The target was YbaA, an uncharacterized protein from Escherichia coli O157:H7, with the sequence: MKYVDGFVVAVPADKKDAYREMAAKAAPLFKEFGALRIVECWASDVPDGKVTDFRMAVKAEENEEVVFSWIEYPSKEVRDAANQKMMSDPRMKEFGESMPFDGKRMIYGGFESIIDE

The starting design was a 92-residue minibinder with the sequence: SEFKKMLKKAIKILKEGDPKKIKSYRSEFHSYLQYSDLKKDLEGVDFLEELAKDEENKELLKKFFSQMNPFIAYELFAIINGDEEFLEKLRQ

Folding the sequences together gives this model.
């Protein structure tokens, strides 16, 4: 069963192209280290909630849109190894220095798939 | 140095090997990093470099940090891996 890294991040709306450019550069690196699939989704029809919603989860500001993304791996072991390799790869420091969003507000976690149809 | 204190405790917990304590402390350490600026604790940065000279410590810390938000963890990996360009910029 697949293992999934999930991301939610608030990105300034005027930096959508910069975000897409960064994501396009990073995707082959994830694939190189064992990712099966990478999906990056820009908010299209995201409702506001009173109890909770995607925007609240990342403290999105008025000028920001939510990105919902995930990376699929064949196992947790492959995902853990990939993360260590990615963090050691000199190509990754470029992203840390020029990210078009506040990385500290990103929410992130690893998930075991429980249904994969 | 608060960073140095956090690192000393991390090594102790990692070497004890209790998964529940490791997970709990990783969350505490991650929270600390969200509110920290490593440029303001160069003693801790130097200590992390010293820890990484020991291969067992280095591998334990890499595993520990790789399970955090990567946009918080990447600076720690640069220090552990001895990235001279990053370390030079950090110490300016």
């Amino acid at each position: 069963m697949k293992y999934v890294d999930g991301f939610v991040v608030a990105v300034p709306a005027d930096k959508k192209d910069a975000y897409r450019e960064m994501a396009a550069k990073a995707a082959p690196l994830f694939k190189e280290f064992g990712a099966l699939r990478i999906v990056e989704c820009w908010a299209s029809d995201v409702p506001d909630g009173k109890v909770t919603d995607f925007r609240m989860a990342v403290k999105a500001e008025e000028n920001e849109e939510v990105v919902f993304s995930w990376i699929e791996y064949p196992s947790k072991e492959v995902r853990d190894a990939a993360n260590q390799k990615m963090m050691s790869d000199p190509r990754m420091k470029e992203f840390g220095e020029s990210m078009p969003f506040d990385g500290k507000r990103m929410i992130y976690g690893g998930f075991e798939s429980i249904i994969d149809e | 140095s608060e960073f140095k204190k956090m690192l000393k405790k991390a090594i102790k917990i990692l070497k004890e090997g209790d998964p529940k304590k490791i997970k709990s402390y990783r969350s505490e350490f991650h929270s600390y990093l969200q509110y920290s600026d490593l440029k303001k604790d160069l003693e801790g940065v130097d200590f992390l470099e010293e820890l990484a000279k020991d291969e067992e410590n280095k591998e334990l810390l890499k595993k520990f940090f790789s399970q955090m938000n990567p946009f918080i963890a990447y600076e720690l990996f640069a220090i552990i891996n001895g990235d001279e360009e990053f370390l030079e910029k950090l110490r300016q």

The site on YbaA comprised a largely helical stretch from D80 to K104, the loop residue M106 and the strand residues F7 and Y108. Methionines, including M87 and M99, offered nonpolar surface, while K93, E97 and K104 supplied charge. The binder faced this site mainly with its fifth helix and the flanking loops. All structures and binding effects described here were computed rather than measured, and may be mistaken. Each variant was built on the best design so far, the incumbent, and compared with it.

The replacement F77L altered a phenylalanine in the binder's fifth helix that rested against target M87. What it produced was weaker predicted binding. The complex could not be modelled with confidence, but leucine may have been too small to cover the methionine as the aromatic ring had.

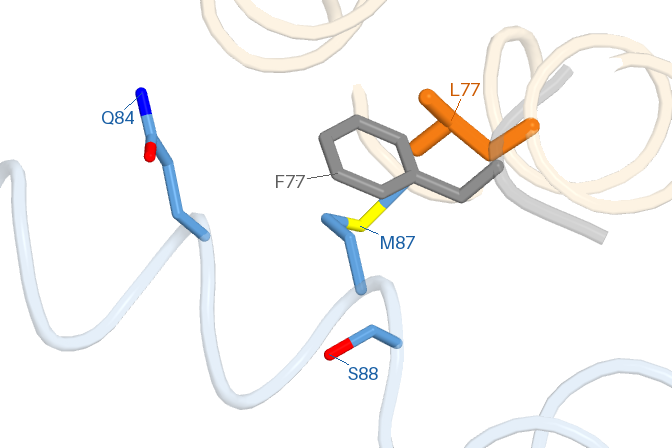
F77L is shown near target Q84, M87 and S88, with the old side chain in gray, the new one in orange and target residues in blue. Here and below, any dashes link polar atoms that lie close in one sampled model; the text goes by what most predictions agree on, which may be fewer bonds.

S66V changed a serine in the fourth helix that lay against target N83 and Q84. According to the model, it probably left recognition of the target intact. Valine kept both contacts, suggesting that the hydroxyl was dispensable, but without a gain it was not adopted.

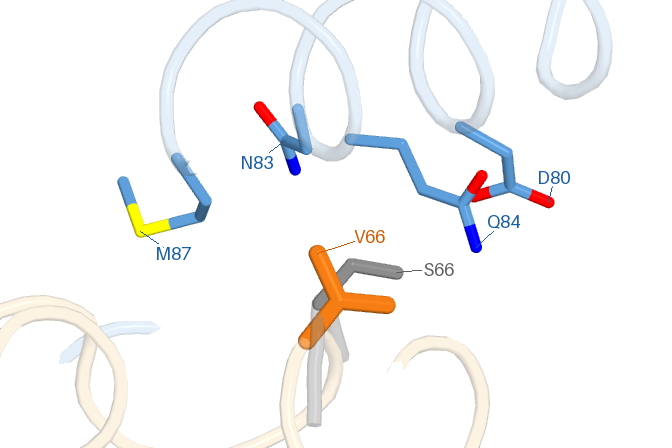
S66V is shown with target D80, N83, Q84 and M87.

N69K+Y74I replaced a loop asparagine that hydrogen-bonded to the backbone of target G103 and M106, and a fifth-helix tyrosine that touched target G96. The pair weakened predicted binding. No reliable arrangement emerged, and the loss of either the short amide or the aromatic ring could have been responsible.

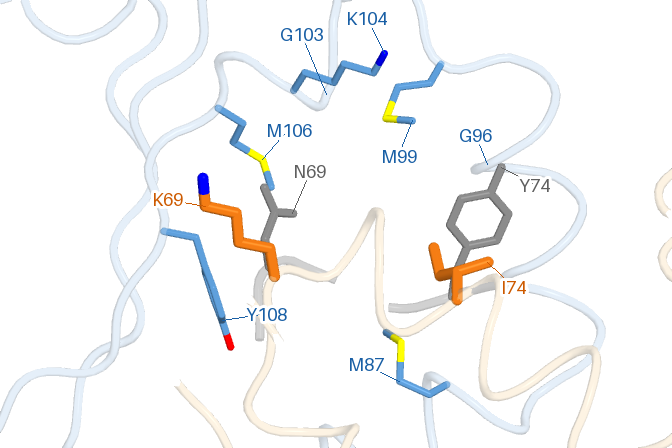
N69K+Y74I is shown with target M87, G96, G103, M106 and Y108.

P70Y substituted the proline at the start of the fifth helix, which sat among target M87, M106 and Y108. The predicted result was weaker binding. The new contacts were uncertain, although a tyrosine plausibly needed more room than the compact proline ring had occupied.

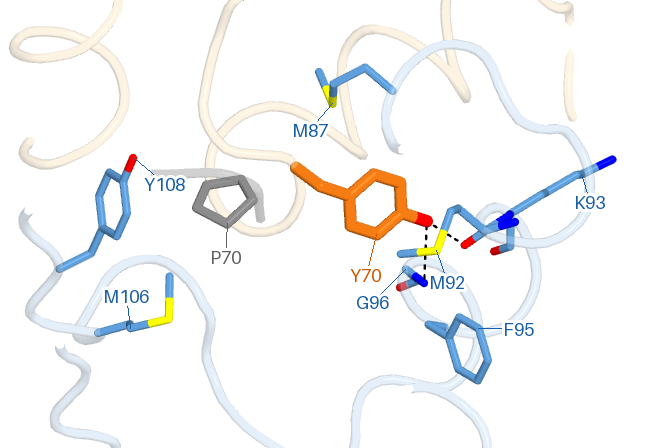
P70Y is shown among target residues including M87, M92, M106 and Y108.

N69L+P70N removed both the amide that bonded to the target backbone and the proline that met target M87, M106 and Y108. In the model, this probably impaired recognition severely. The binder could not be placed reliably. A leucine side chain cannot form hydrogen bonds, and asparagine lacks the rigidity and nonpolar surface of proline, so either replacement may have contributed.

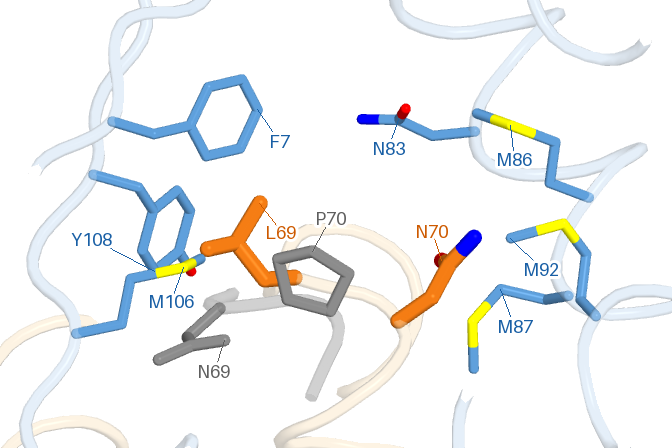
N69L+P70N is shown with target F7, N83, M87, M106 and Y108.

L33F+M68Q changed a second-helix leucine whose backbone hydrogen-bonded to target K104, and a loop methionine that only grazed target Y108. Together they left predicted binding about as it was, and the starting design remained the incumbent. Binder F33 scarcely reached target K104, while the backbone of binder residues 67 to 69 gained hydrogen bonds to target Y108. Binder N69 lost its bond to target M106, so gains and losses may have cancelled.

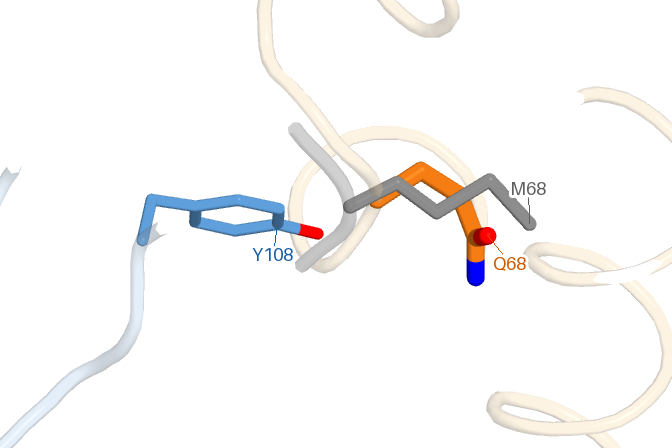
M68Q is shown beside target Y108.

N69Y changed only the loop asparagine that bonded to the backbone of target G103 and M106. What followed was weaker computed binding, with no dependable structure. Together with the earlier pairs, this suggested that the position needed a short polar group able to approach the target's main chain.

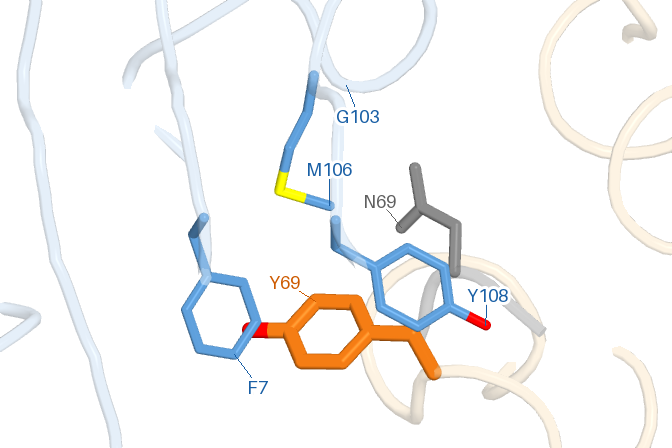
N69Y is shown with target F7, G103, M106 and Y108.

F71S+N81L altered two residues of the fifth helix: a phenylalanine that contacted target M99, F101, G103 and M106, and an asparagine that hydrogen-bonded to target S88. The model indicated that recognition was probably greatly enhanced, and this variant became the incumbent. Binder S71 gave up target F101 but kept the other contacts and added a hydrogen bond to the backbone of target G103. Binder L81 lay against target S88, as F77 of the binder now did. A small hydroxyl may have suited the accessible backbone of a glycine, and leucine may have extended the helix's nonpolar face, but neither replacement was tested alone.

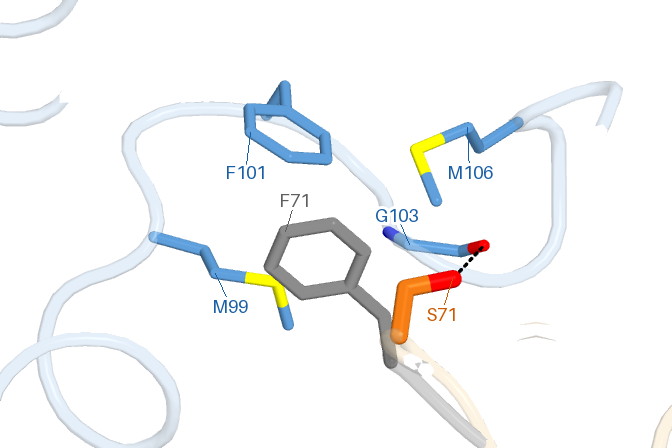
F71S is shown with target M99, F101, G103 and M106.

D83Y replaced an aspartate in the loop after the fifth helix, which formed a salt bridge with target K93 but also lay near the negative charge of target E97. It slightly strengthened predicted binding and was carried forward. The tyrosine leaned on target K93, as did binder Y74, although binder E85 lost its own salt bridge to that lysine. Relief of charge repulsion and aromatic contact with the lysine's hydrocarbon chain may have narrowly outweighed the lost ion pairs.

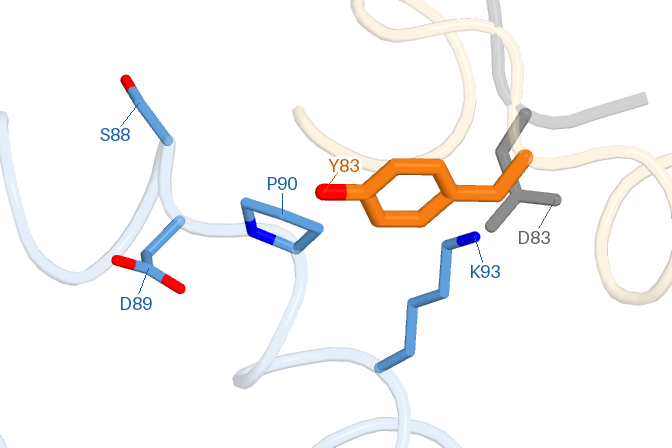
D83Y is shown with target S88, D89, P90 and K93.

K4E+M68L reversed the charge of a first-helix lysine that had no lasting contact with the target, and replaced the methionine at the fringe of target Y108. The outcome was weaker predicted binding. Neither new residue engaged the target more than its predecessor had. Binder P70 and S71 both lost contact with target M106, but other contacts formed, and the cause was not evident.

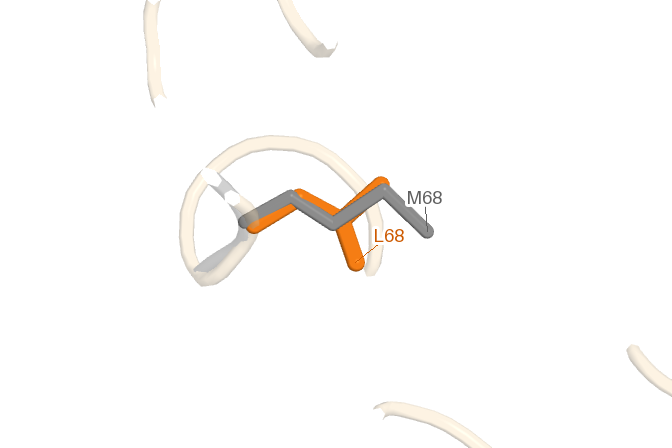
M68L is shown, with no target residue near enough to be drawn.

M68L was then made alone, at the same marginal contact with target Y108. By the model's account it probably left recognition intact, and the incumbent was unchanged. Leucine likewise only brushed that tyrosine. The comparison implicated K4E in the preceding loss, perhaps through an effect on the binder's own fold or overall charge.

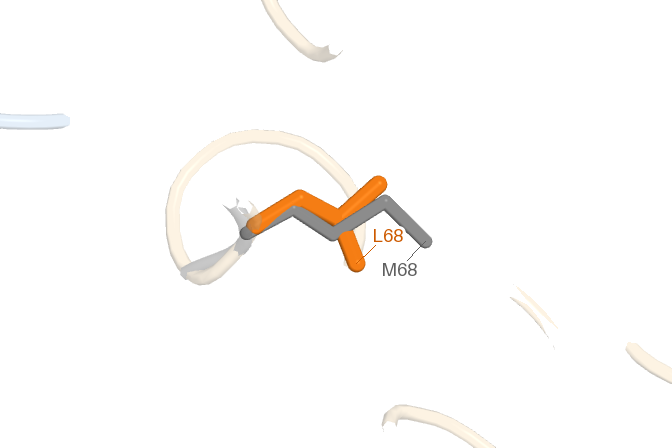
M68L is shown on the binder, with no target residue within drawing range.

Y74S removed a fifth-helix ring that by now spanned target K93, G96 and E97. This replacement weakened modelled binding. Serine made only glancing contact with target M87 and G96. Because glycine has no side chain to offer, the binder probably needed a large residue to reach this surface.

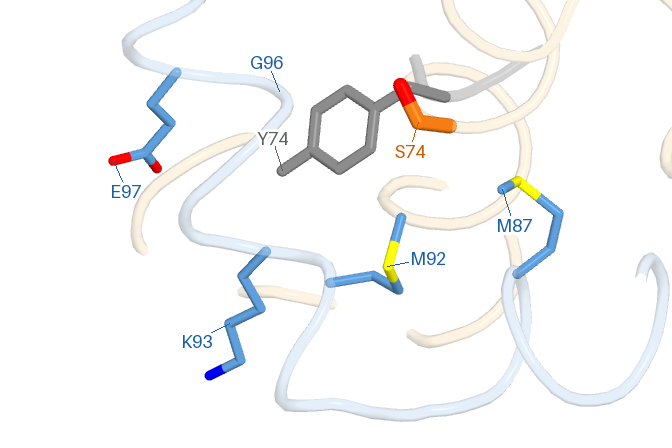
Y74S is shown with target M87, M92, K93, G96 and E97.

S71M+Y74H exchanged the serine that bonded to the backbone of target G103 and the tyrosine lying across target K93, G96 and E97. What the pair produced was essentially unaltered predicted binding, and it was not retained. Methionine lacked the hydrogen bond but added contacts with target G96 and F101, while histidine kept only target G96. The broader reach of one may have offset the smaller ring of the other. Serine was evidently not the only workable residue at binder position 71.

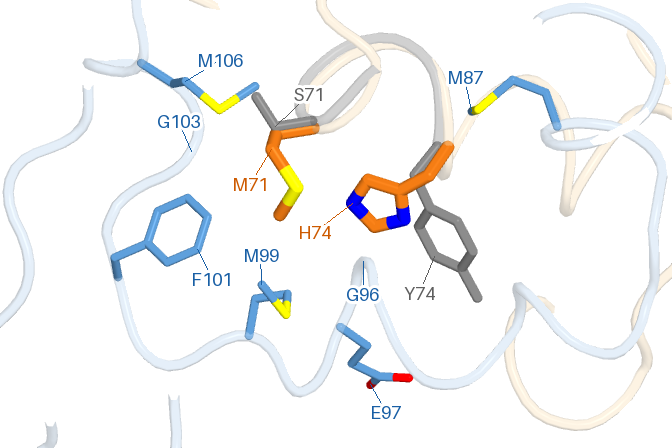
S71M+Y74H is shown with target G96, E97, M99, F101, G103 and M106.

P70W put tryptophan in place of the proline nestled among target M87, M106 and Y108. Per the model, it probably impaired recognition severely. The indole contacted target F30, N83 and M87, leaving M106 and Y108 of the target behind. As with tyrosine at this position, a bulky ring apparently could not occupy the proline's niche.

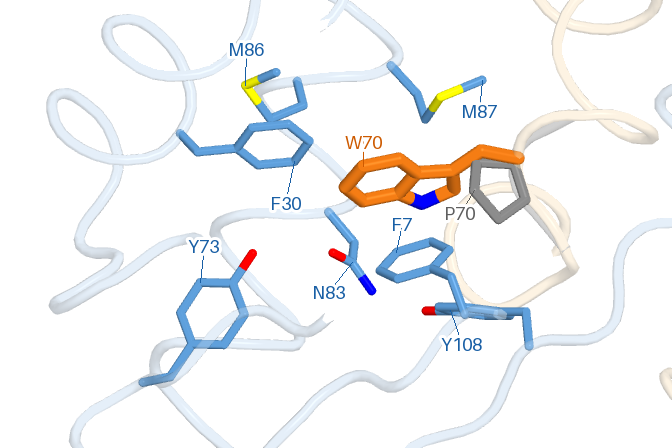
P70W is shown with target F7, F30, N83, M87 and Y108.

Y74T introduced a short, branched side chain where tyrosine covered target K93, G96 and E97. It weakened predicted binding. Like serine, threonine only skimmed target M87 and G96, supporting the inference that the ring's reach mattered and that a hydroxyl alone could not substitute.

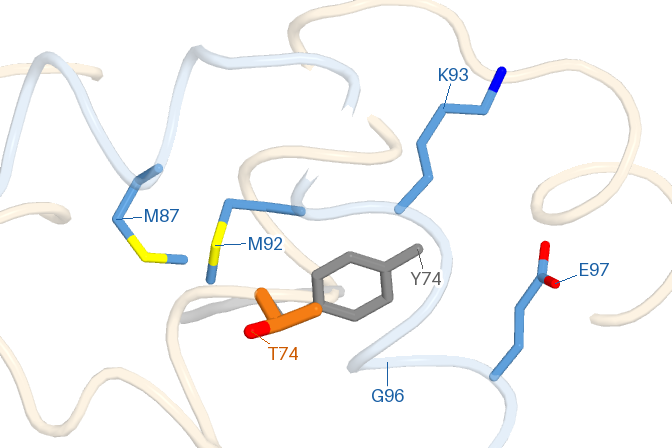
Y74T is shown with target M87, M92, K93, G96 and E97.

Y35G+M68L replaced a second-helix tyrosine with no persistent target contact, along with the methionine that grazed target Y108. The result was tighter predicted binding, and both replacements entered the incumbent. Neither residue acquired a substantial contact. Elsewhere, binder Q34 gained a hydrogen bond to the backbone of target K104, and binder A73 met target M87 in place of binder P70. Since M68L alone had been neutral, Y35G probably supplied the gain, at least in this pairing. Glycine may have let the neighbouring backbone adjust, but the contacts did not establish this, as the same hydrogen bond had appeared in variants that brought no improvement.

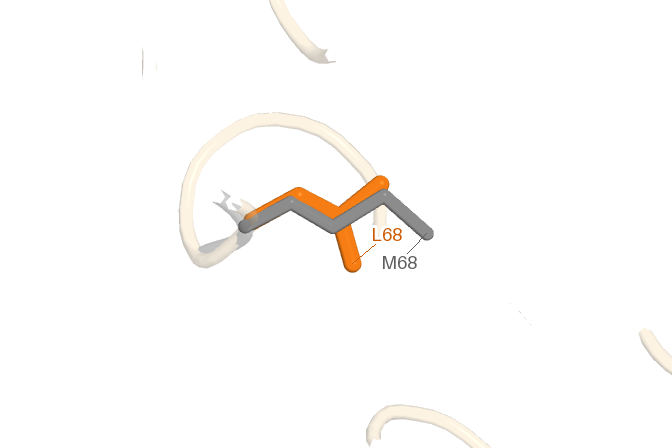
M68L from the Y35G+M68L variant is shown, with no target residue close enough to appear.

Q67H+A73F changed a fourth-helix glutamine at the edge of target D80 and Y108, and the fifth-helix alanine now set against target M87. The model suggested that recognition was probably greatly impaired, and it gave no trustworthy arrangement. Phenylalanine may have crowded a space suited to a methyl group, although the histidine could not be excluded as a cause.

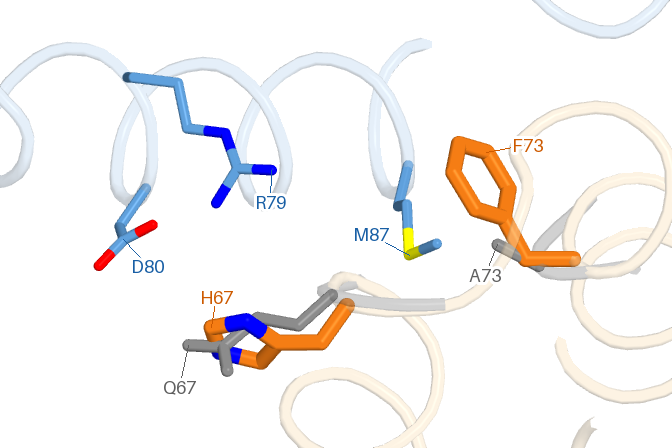
Q67H+A73F is shown with target R79, D80 and M87.

The best design overall carried Y35G+M68L+F71S+N81L+D83Y. It had a confidently modelled interface and was predicted to bind far better than the starting design. Its sequence was: SEFKKMLKKAIKILKEGDPKKIKSYRSEFHSYLQGSDLKKDLEGVDFLEELAKDEENKELLKKFFSQLNPSIAYELFAIILGYEEFLEKLRQ

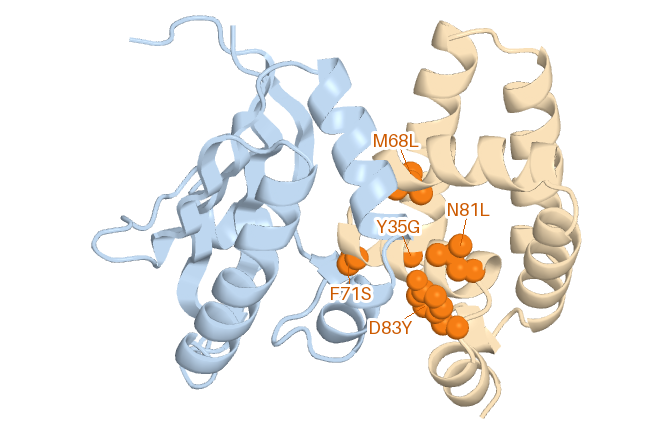
The final complex is shown with the target in pale blue, the binder in pale orange and the side chains that differ from the start as orange spheres.

Taken together, the predictions favored an interface carried by the binder's fifth helix and its adjoining loops. Near target G103, M106 and Y108, they favored a short hydrogen-bonding amide at binder position 69 and a compact proline at 70. Further along they favored aromatic rings, with binder Y74 reaching target G96, binder F77 covering target M87 and, by a small margin, binder Y83 replacing an acid beside target K93 and E97. In the binder, serine at 71 and leucine at 81 were strongly favored as a pair, glycine at 35 was favored alongside leucine at 68, and positions 66 and 68 tolerated the changes tried. The predictions argued against bulky rings at binder positions 69 and 70, and possibly 73, against small polar residues at 74, against leucine at 77, and probably against a negative charge at position 4.